Designing a minibinder against an ArnR1-like winged helix-turn-helix protein

The target is an ArnR1-like winged helix-turn-helix domain-containing protein from Methanosarcinaceae.

Target sequence, possibly a single domain: MNELVGFVNGNSVRQKVLSLLSSKGEMEGKRISKTLRVVYPTIAKTLEELEEKELITKKEDVYFLTETGIKVEKMVQQI

Starting binder: SSDTTDDLYRILKKYYYELVRRIKAAKARGGGGDDAEDLEDDEDQLELVLAELSPEQQAELEAYARRVL

The predicted pose of the binder on its target:
């Protein structure tokens, strides 16, 4: 848990993606890129990293938080 | 590594060129119908790429787009 919080805190785009998904529930990668105004290659890399850590998951190009992702996002907000 | 900034510019430049190629192809097909949303998305991404770059880098990529589009 602390390792995952540190991973997210280490990069502002990771934080923004988790916060956005927490707020919106689910979102496509292209929409995340547009909403955050972060170029798509950066978003795509960030989503891959978050998925590898099992903080998010994907169904048919739509991303949403896992249970762990929800807990980590809440912990990151309290800092 | 020592090349991280140069690596970022190289990646964004290649992506920008790909976006320009996609936009040109879509416009050659008429720019409507199935292409309309993709065209808008690609044009938005061009602006996002430029926002990541120095003025000199922006000028280089914009000059390319002017020659191609």
């Amino acid at each position: 848990m602390n390792e995952l919080v540190g991973f997210v805190n280490g990069n502002s785009v990771r934080q923004k993606v988790l916060s956005l998904l927490s707020s919106k529930g689910e979102m496509e990668g292209k929409r995340i890129s547009k909403t955050l105004r972060v170029v798509y290659p950066t978003i795509a890399k960030t989503l891959e990293e978050l998925e590898e850590k099992e903080l998010i998951t994907k169904k048919e190009d739509v991303y949403f938080l896992t249970e762990t992702g929800i807990k980590v996002e809440k912990m990151v907000q309290q800092i | 590594s020592s090349d991280t900034t140069d690596d970022l510019y190289r990646i964004l430049k290649k992506y920008y060129y790909e976006l320009v190629r996609r936009i040109k192809a879509a416009k050659a097909r008429g720019g409507g119908g199935d292409d309309a949303e993709d065209l808008e998305d690609d044009e938005d991404q061009l602006e996002l790429v430029l926002a990541e770059l120095s003025p000199e880098q922006q000028a280089e990529l914009e000059a390319y787009a002017r020659r191609v589009l």

Every structure here is computed, and every effect reflects a model's assessment of the predicted interface rather than a measurement.

1. What happens when the binder takes Y15->M in helix 1 with Q45->S and E52->D in helix 2? The combination is predicted to be severely damaging. Originally, binder Y15 rests against target V39 and P41, Q45 hydrogen-bonds to target S33 and the Y40 backbone, and E52 grazes target V39. The variant cannot be placed reliably. Serine may be too short for glutamine's bonds, but no single swap can be blamed.

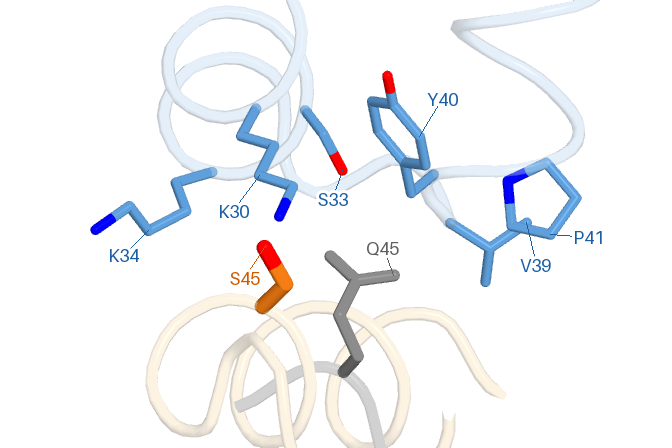
Q45->S near target S33 and Y40, with the old side chain gray, the new one orange and target residues blue. Only one of the repeated predictions is pictured each time, with dashes for its possible hydrogen bonds; the text counts only contacts that most of the models share.

2. How do E40->A, D44->F and L48->F fare in helix 2? They come out behind the starting design in the prediction. Binder A40 loses a faint contact with target K34, and F44 replaces a salt bridge to that lysine with packing. Binder F48 adds target K34 and V38 to leucine's partners, R37 and V39, while binder E47 pairs with R37. These gains may not repay the lost charge pair.

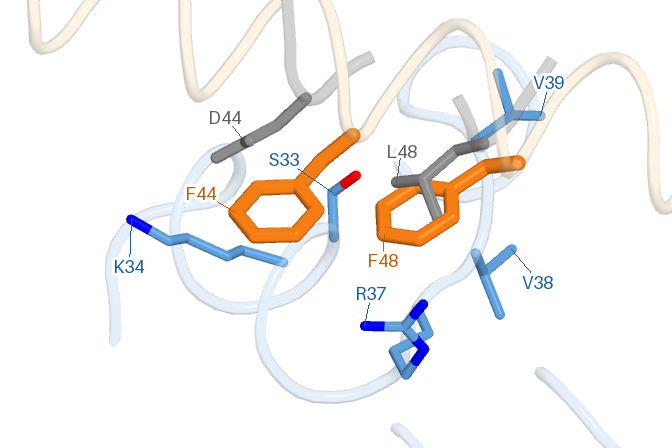
L48->F and D44->F beside target K34, R37, V38 and V39.

3. What about L48->M, V49->I and E52->Y on the same helix? They are computed to be strongly unfavorable. Binder M48 keeps leucine's contacts with target R37 and V39, I49 and Y52 pack against V39 where their predecessors only brushed it, and binder Y15 reaches target Y40. These contacts do not explain the drop.

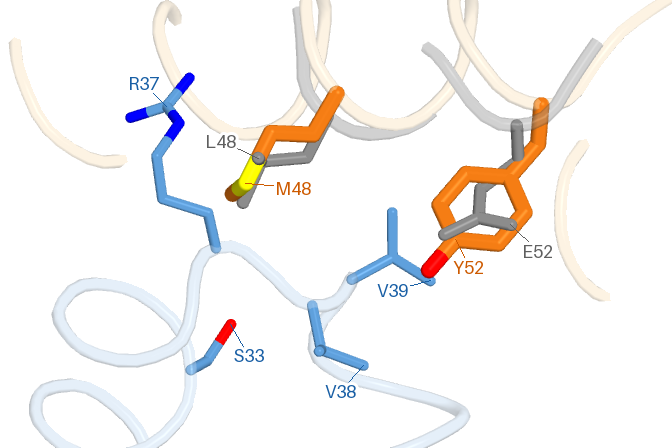
L48->M and E52->Y beside target R37, V38 and V39.

4. What does L48->I do alone? It is predicted to be tolerated, with no clear gain, so the starting sequence remains the working design. The beta-branched isoleucine touches target V38 as well as R37 and V39. Binder D44 and V49 also settle against target K34 and V39, respectively, but the added packing makes little difference here.

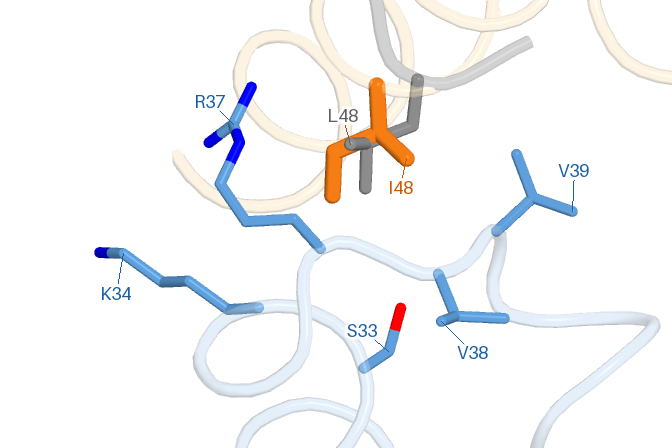
L48->I next to target R37, V38 and V39.

5. And if L48->I comes with A51->E and E52->Q, farther along helix 2? This set comes out ahead in the prediction and becomes the working design. Binder A51 had no lasting partner, whereas E51 forms a salt bridge with target R37. Binder I48 covers the target loop from R37 to V39, Q52 skims it, and V49 meets target V39. Since isoleucine alone was neutral, the new charge pair is a plausible contributor, though this trial does not isolate it.

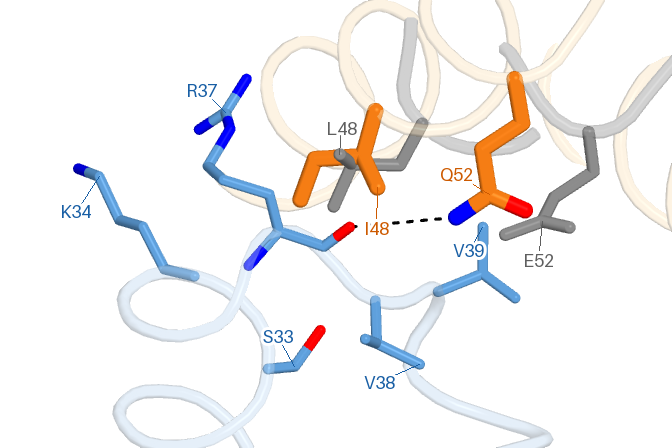
L48->I and E52->Q along target R37, V38 and V39.

6. How does V49->M in helix 2 compare? It is computed to be unfavorable. Both side chains lie against target V39, so the longer methionine finds no new partner. There may be little room for it at this spot.

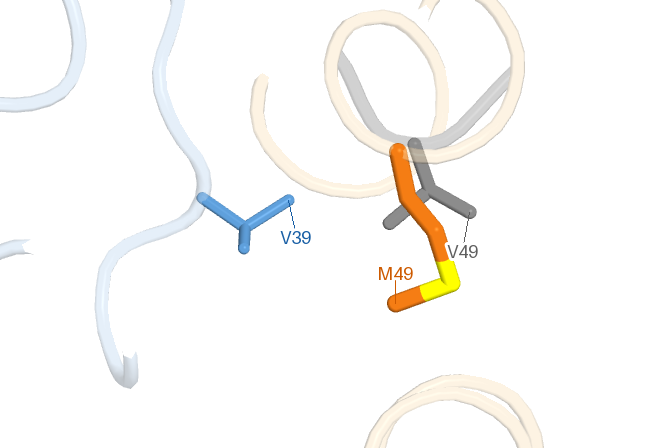
V49->M beside target V39.

7. What follows from E51->M? The variant falls behind in the prediction. Methionine still lies against target R37 but cannot form glutamate's salt bridge. This suggests that binder position 51 contributes through its negative charge, beyond simply touching the arginine.

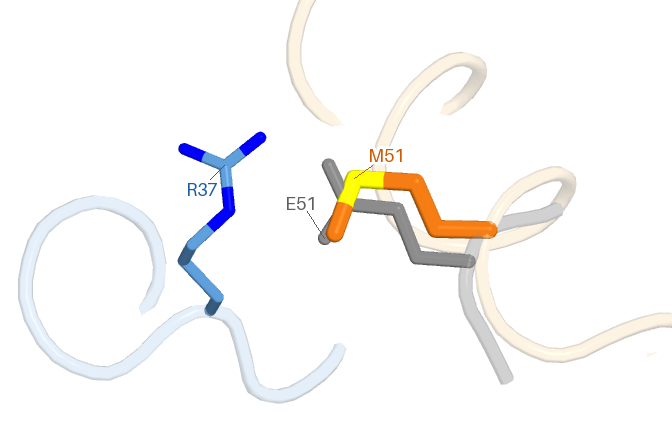
E51->M beside target R37.

8. What is the effect of D41->L, earlier in helix 2? It is predicted to be highly damaging. In the working design, binder D41 makes a salt bridge with K30 on a target helix. Leucine has a similar shape but no charge, and the variant has no dependable placement, so that pair may help anchor the binder.

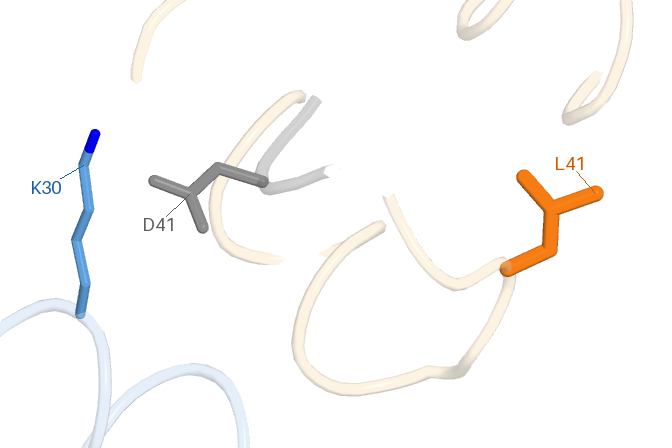
D41->L near target K30, overlaid on the working design's pose.

9. Does Y15->F in helix 1 change anything? It comes out about level in the prediction, and tyrosine stays. Either ring rests on target V39 and P41, which suggests that the aromatic surface does the work and the hydroxyl is dispensable.

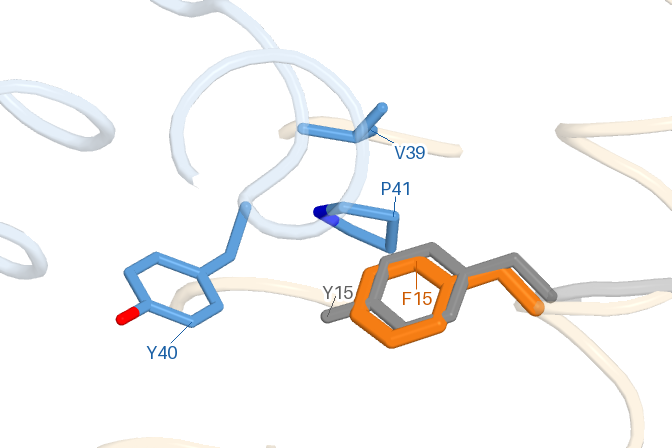
Y15->F next to target V39, Y40 and P41.

10. Where does V49->A lead? It is predicted to be advantageous and joins the working design. Alanine only grazes target V39, where valine packed against it, but binder I48 now reaches target K34 and binder Q52 hydrogen-bonds to the V39 backbone. A smaller residue may let helix 2 sit closer to the loop, consistent with methionine's setback here.

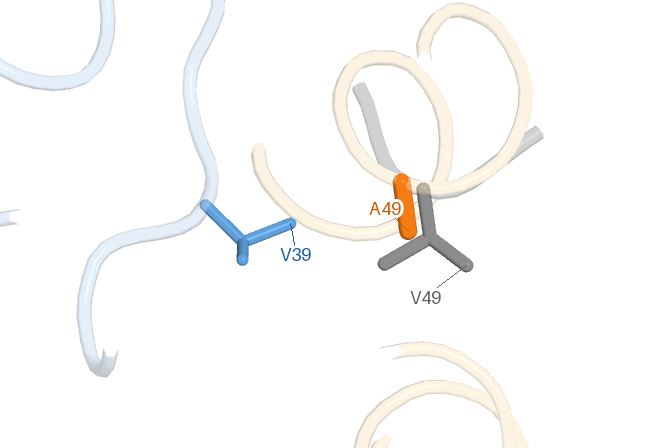
V49->A beside target V39.

11. What comes of combining D41->E, Q45->T and I48->Q in helix 2? The result is computed to be very unfavorable, and no trustworthy complex emerges. The swaps lengthen the acid paired with target K30, shorten the side chain bonded to target S33 and Y40, and put a polar amide where isoleucine packed on the target loop. Any of these could contribute.

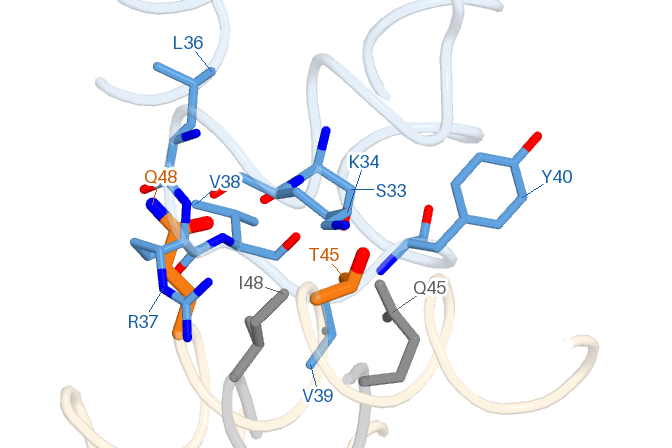
I48->Q and Q45->T near target S33, K34 and R37 to Y40, overlaid on the working design's pose.

12. What if I48->L restores the original residue? It comes out far behind in the prediction. Leucine retains target R37 and V39 but loses K34 and V38, and binder Q52 gives up its bond to the V39 backbone. The two isomers were interchangeable in trial 4, so branching appears to matter more once the neighboring positions have changed.

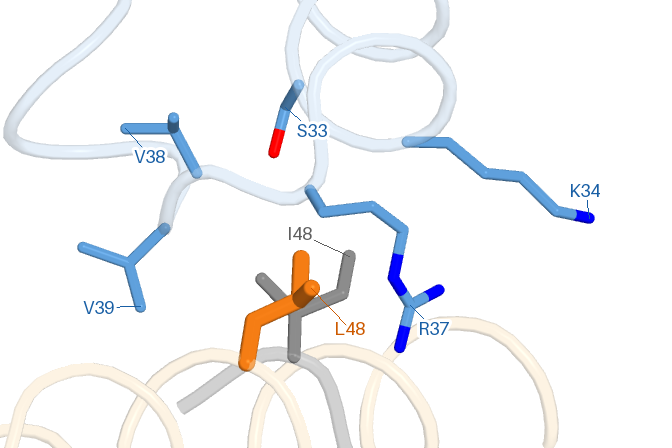
I48->L beside target K34, R37, V38 and V39.

13. How does the binder respond to A49->R? The swap is predicted to be severely damaging. Alanine made only glancing contact with target V39, and with arginine the binder's position becomes uncertain. A long, charged side chain probably cannot fit, in keeping with the earlier preference for small size here.

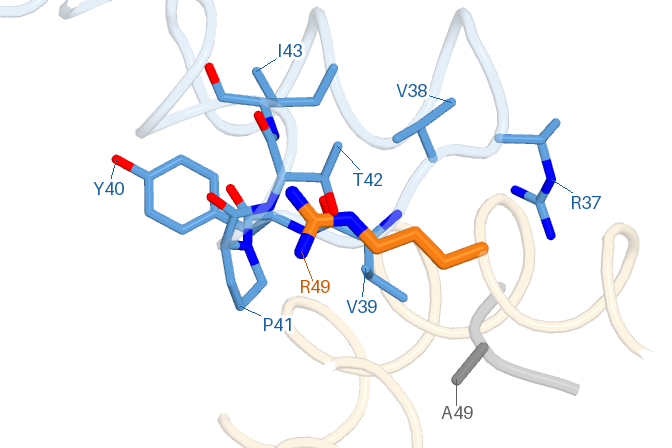
A49->R near target R37 to I43, overlaid on the working design's pose.

14. What do Y15->F, D41->V and Q45->R do together across the two helices? They are computed to be strongly unfavorable, leaving no reliable binding arrangement. Phenylalanine was tolerated alone, so suspicion falls on the other swaps. Valine cannot pair with target K30, and arginine replaces the glutamine bonded to target S33 and Y40, bringing positive charge toward an already basic surface.

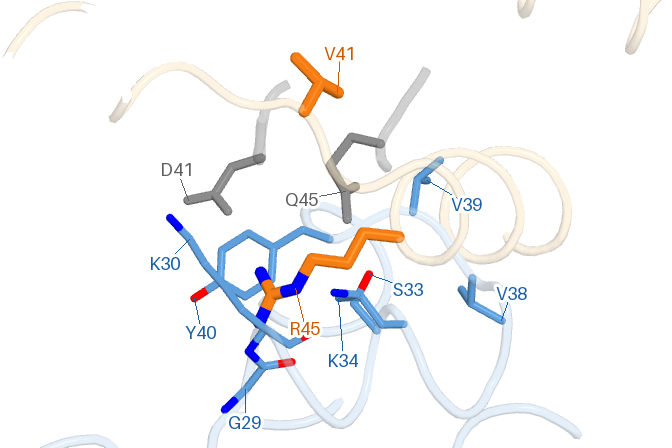
Q45->R and D41->V near target K30, S33, K34 and Y40, overlaid on the working design's pose.

15. How about L12->K in helix 1? It is predicted to be tolerated, though it is not carried forward. Leucine leaned on target V39, while lysine finds no consistent partner. Binder I48 also loses target K34, and binder Q52 loses its bond to the V39 backbone. None of these contacts therefore seems essential, which cautions against using them alone to explain trials 10 and 12.

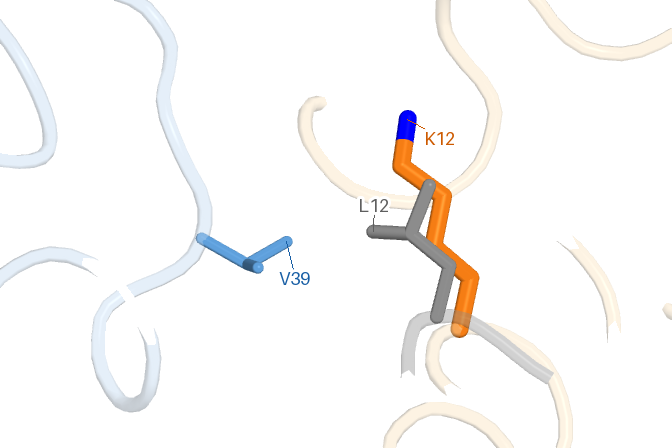
L12->K beside target V39.

16. What does Q45->F do in helix 2? It comes out behind in the prediction. The ring packs against target K30, K34 and Y40 but cannot make glutamine's hydrogen bonds to S33 and the Y40 backbone. Binder D41 gains contact with target K34, while binder Q52 loses its backbone bond and binder R22 approaches the similarly charged target K30. Extra packing seems a poor substitute for well-placed polar bonds.

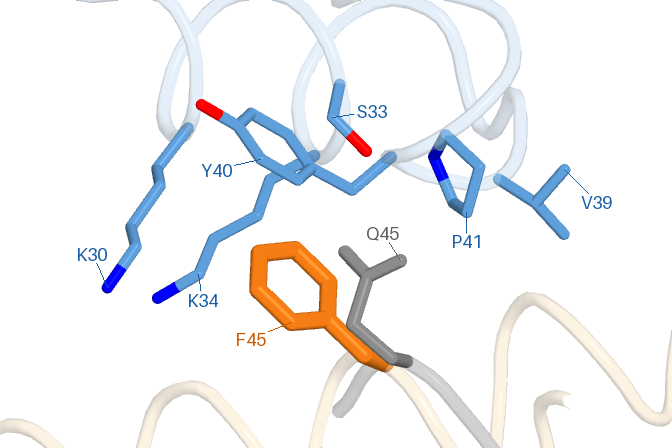
Q45->F among target K30, S33, K34 and Y40.

17. What results from L12->M, Q45->M and E51->K? The set is computed to be highly unfavorable, and the binder shifts on the target. Binder M12 keeps target V39, M45 trades hydrogen bonds for packing on the target loop, and K51 no longer engages target R37. Binder I11 and Y15 gain target P41 and Y40, respectively. However, the salt bridges to target K30 and K34 disappear, and K34 loses binder I48 and ends up near the positive binder R22. Disrupted charge pairing is a likely cause.

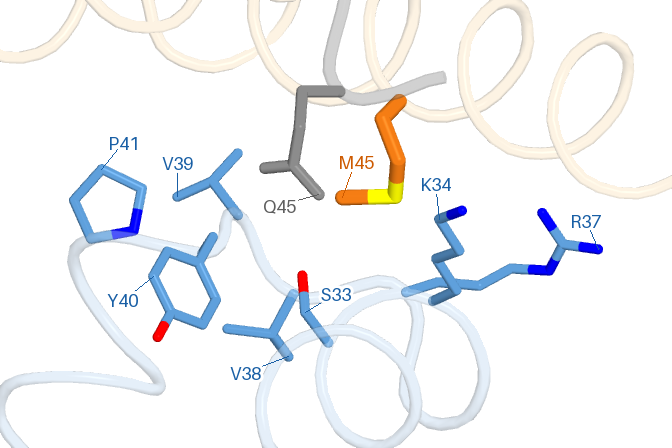
Q45->M near target S33 and R37 to Y40.

18. How does I11->F in helix 1 turn out? It is computed to be favorable and enters the working design. Isoleucine only brushed target T42, whereas phenylalanine lies against target V39 and P41, the patch that binder Y15 also uses. The larger ring probably covers this nonpolar surface more fully, and the gain comes despite binder I48 losing contact with target K34.

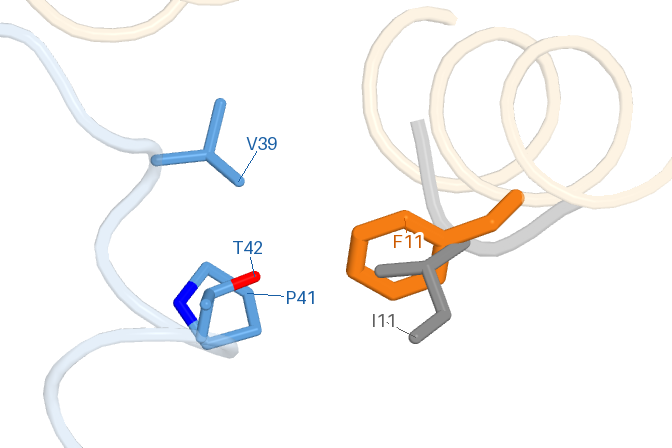
I11->F next to target V39, P41 and T42.

19. What happens with E47->Y in helix 2? It comes out far behind in the prediction, with no dependable placement on the target. Glutamate made only slight contact with target R37, which does not account for so large an effect. Losing negative charge near a basic surface may play a part.

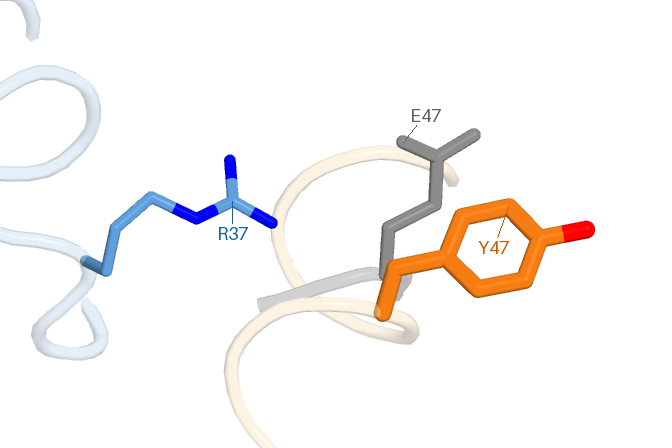
E47->Y near target R37, overlaid on the working design's pose.

The best design overall is the one from trial 18, carrying I11->F, L48->I, V49->A, A51->E and E52->Q. It comes out far ahead of the start in the prediction, with a confidently modelled interface.

Final binder: SSDTTDDLYRFLKKYYYELVRRIKAAKARGGGGDDAEDLEDDEDQLEIALEQLSPEQQAELEAYARRVL

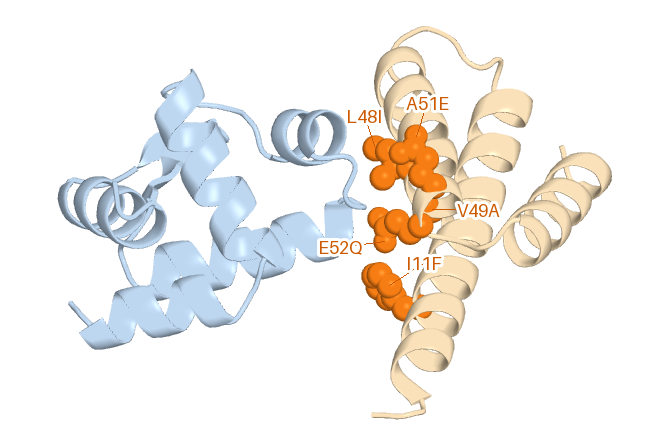
The whole final complex, with the target pale blue, the binder pale orange and side chains that differ from the start as orange spheres.

What does this target want from a binder? The predictions favor acidic side chains along helix 2, with binder D41, D44 and E51 meeting target K30, K34 and R37, respectively. They also favor glutamine at binder position 45 for hydrogen bonds to target S33 and the Y40 backbone, isoleucine at 48 against the target loop from R37 to V39, and a small alanine at 49. On helix 1, they favor aromatic rings at 11 and 15 over target V39 and P41. Position 15 accepts tyrosine or phenylalanine, and position 12 accepts lysine as well as leucine.

The predictions argue against making the acidic positions hydrophobic, including the lightly engaged binder E47, and against replacing Q45, adding bulk at 49, or returning to leucine at 48 once its neighbors have changed. Added packing is favored on the target's nonpolar patch, but not where it costs a salt bridge or the hydrogen bonds of binder Q45.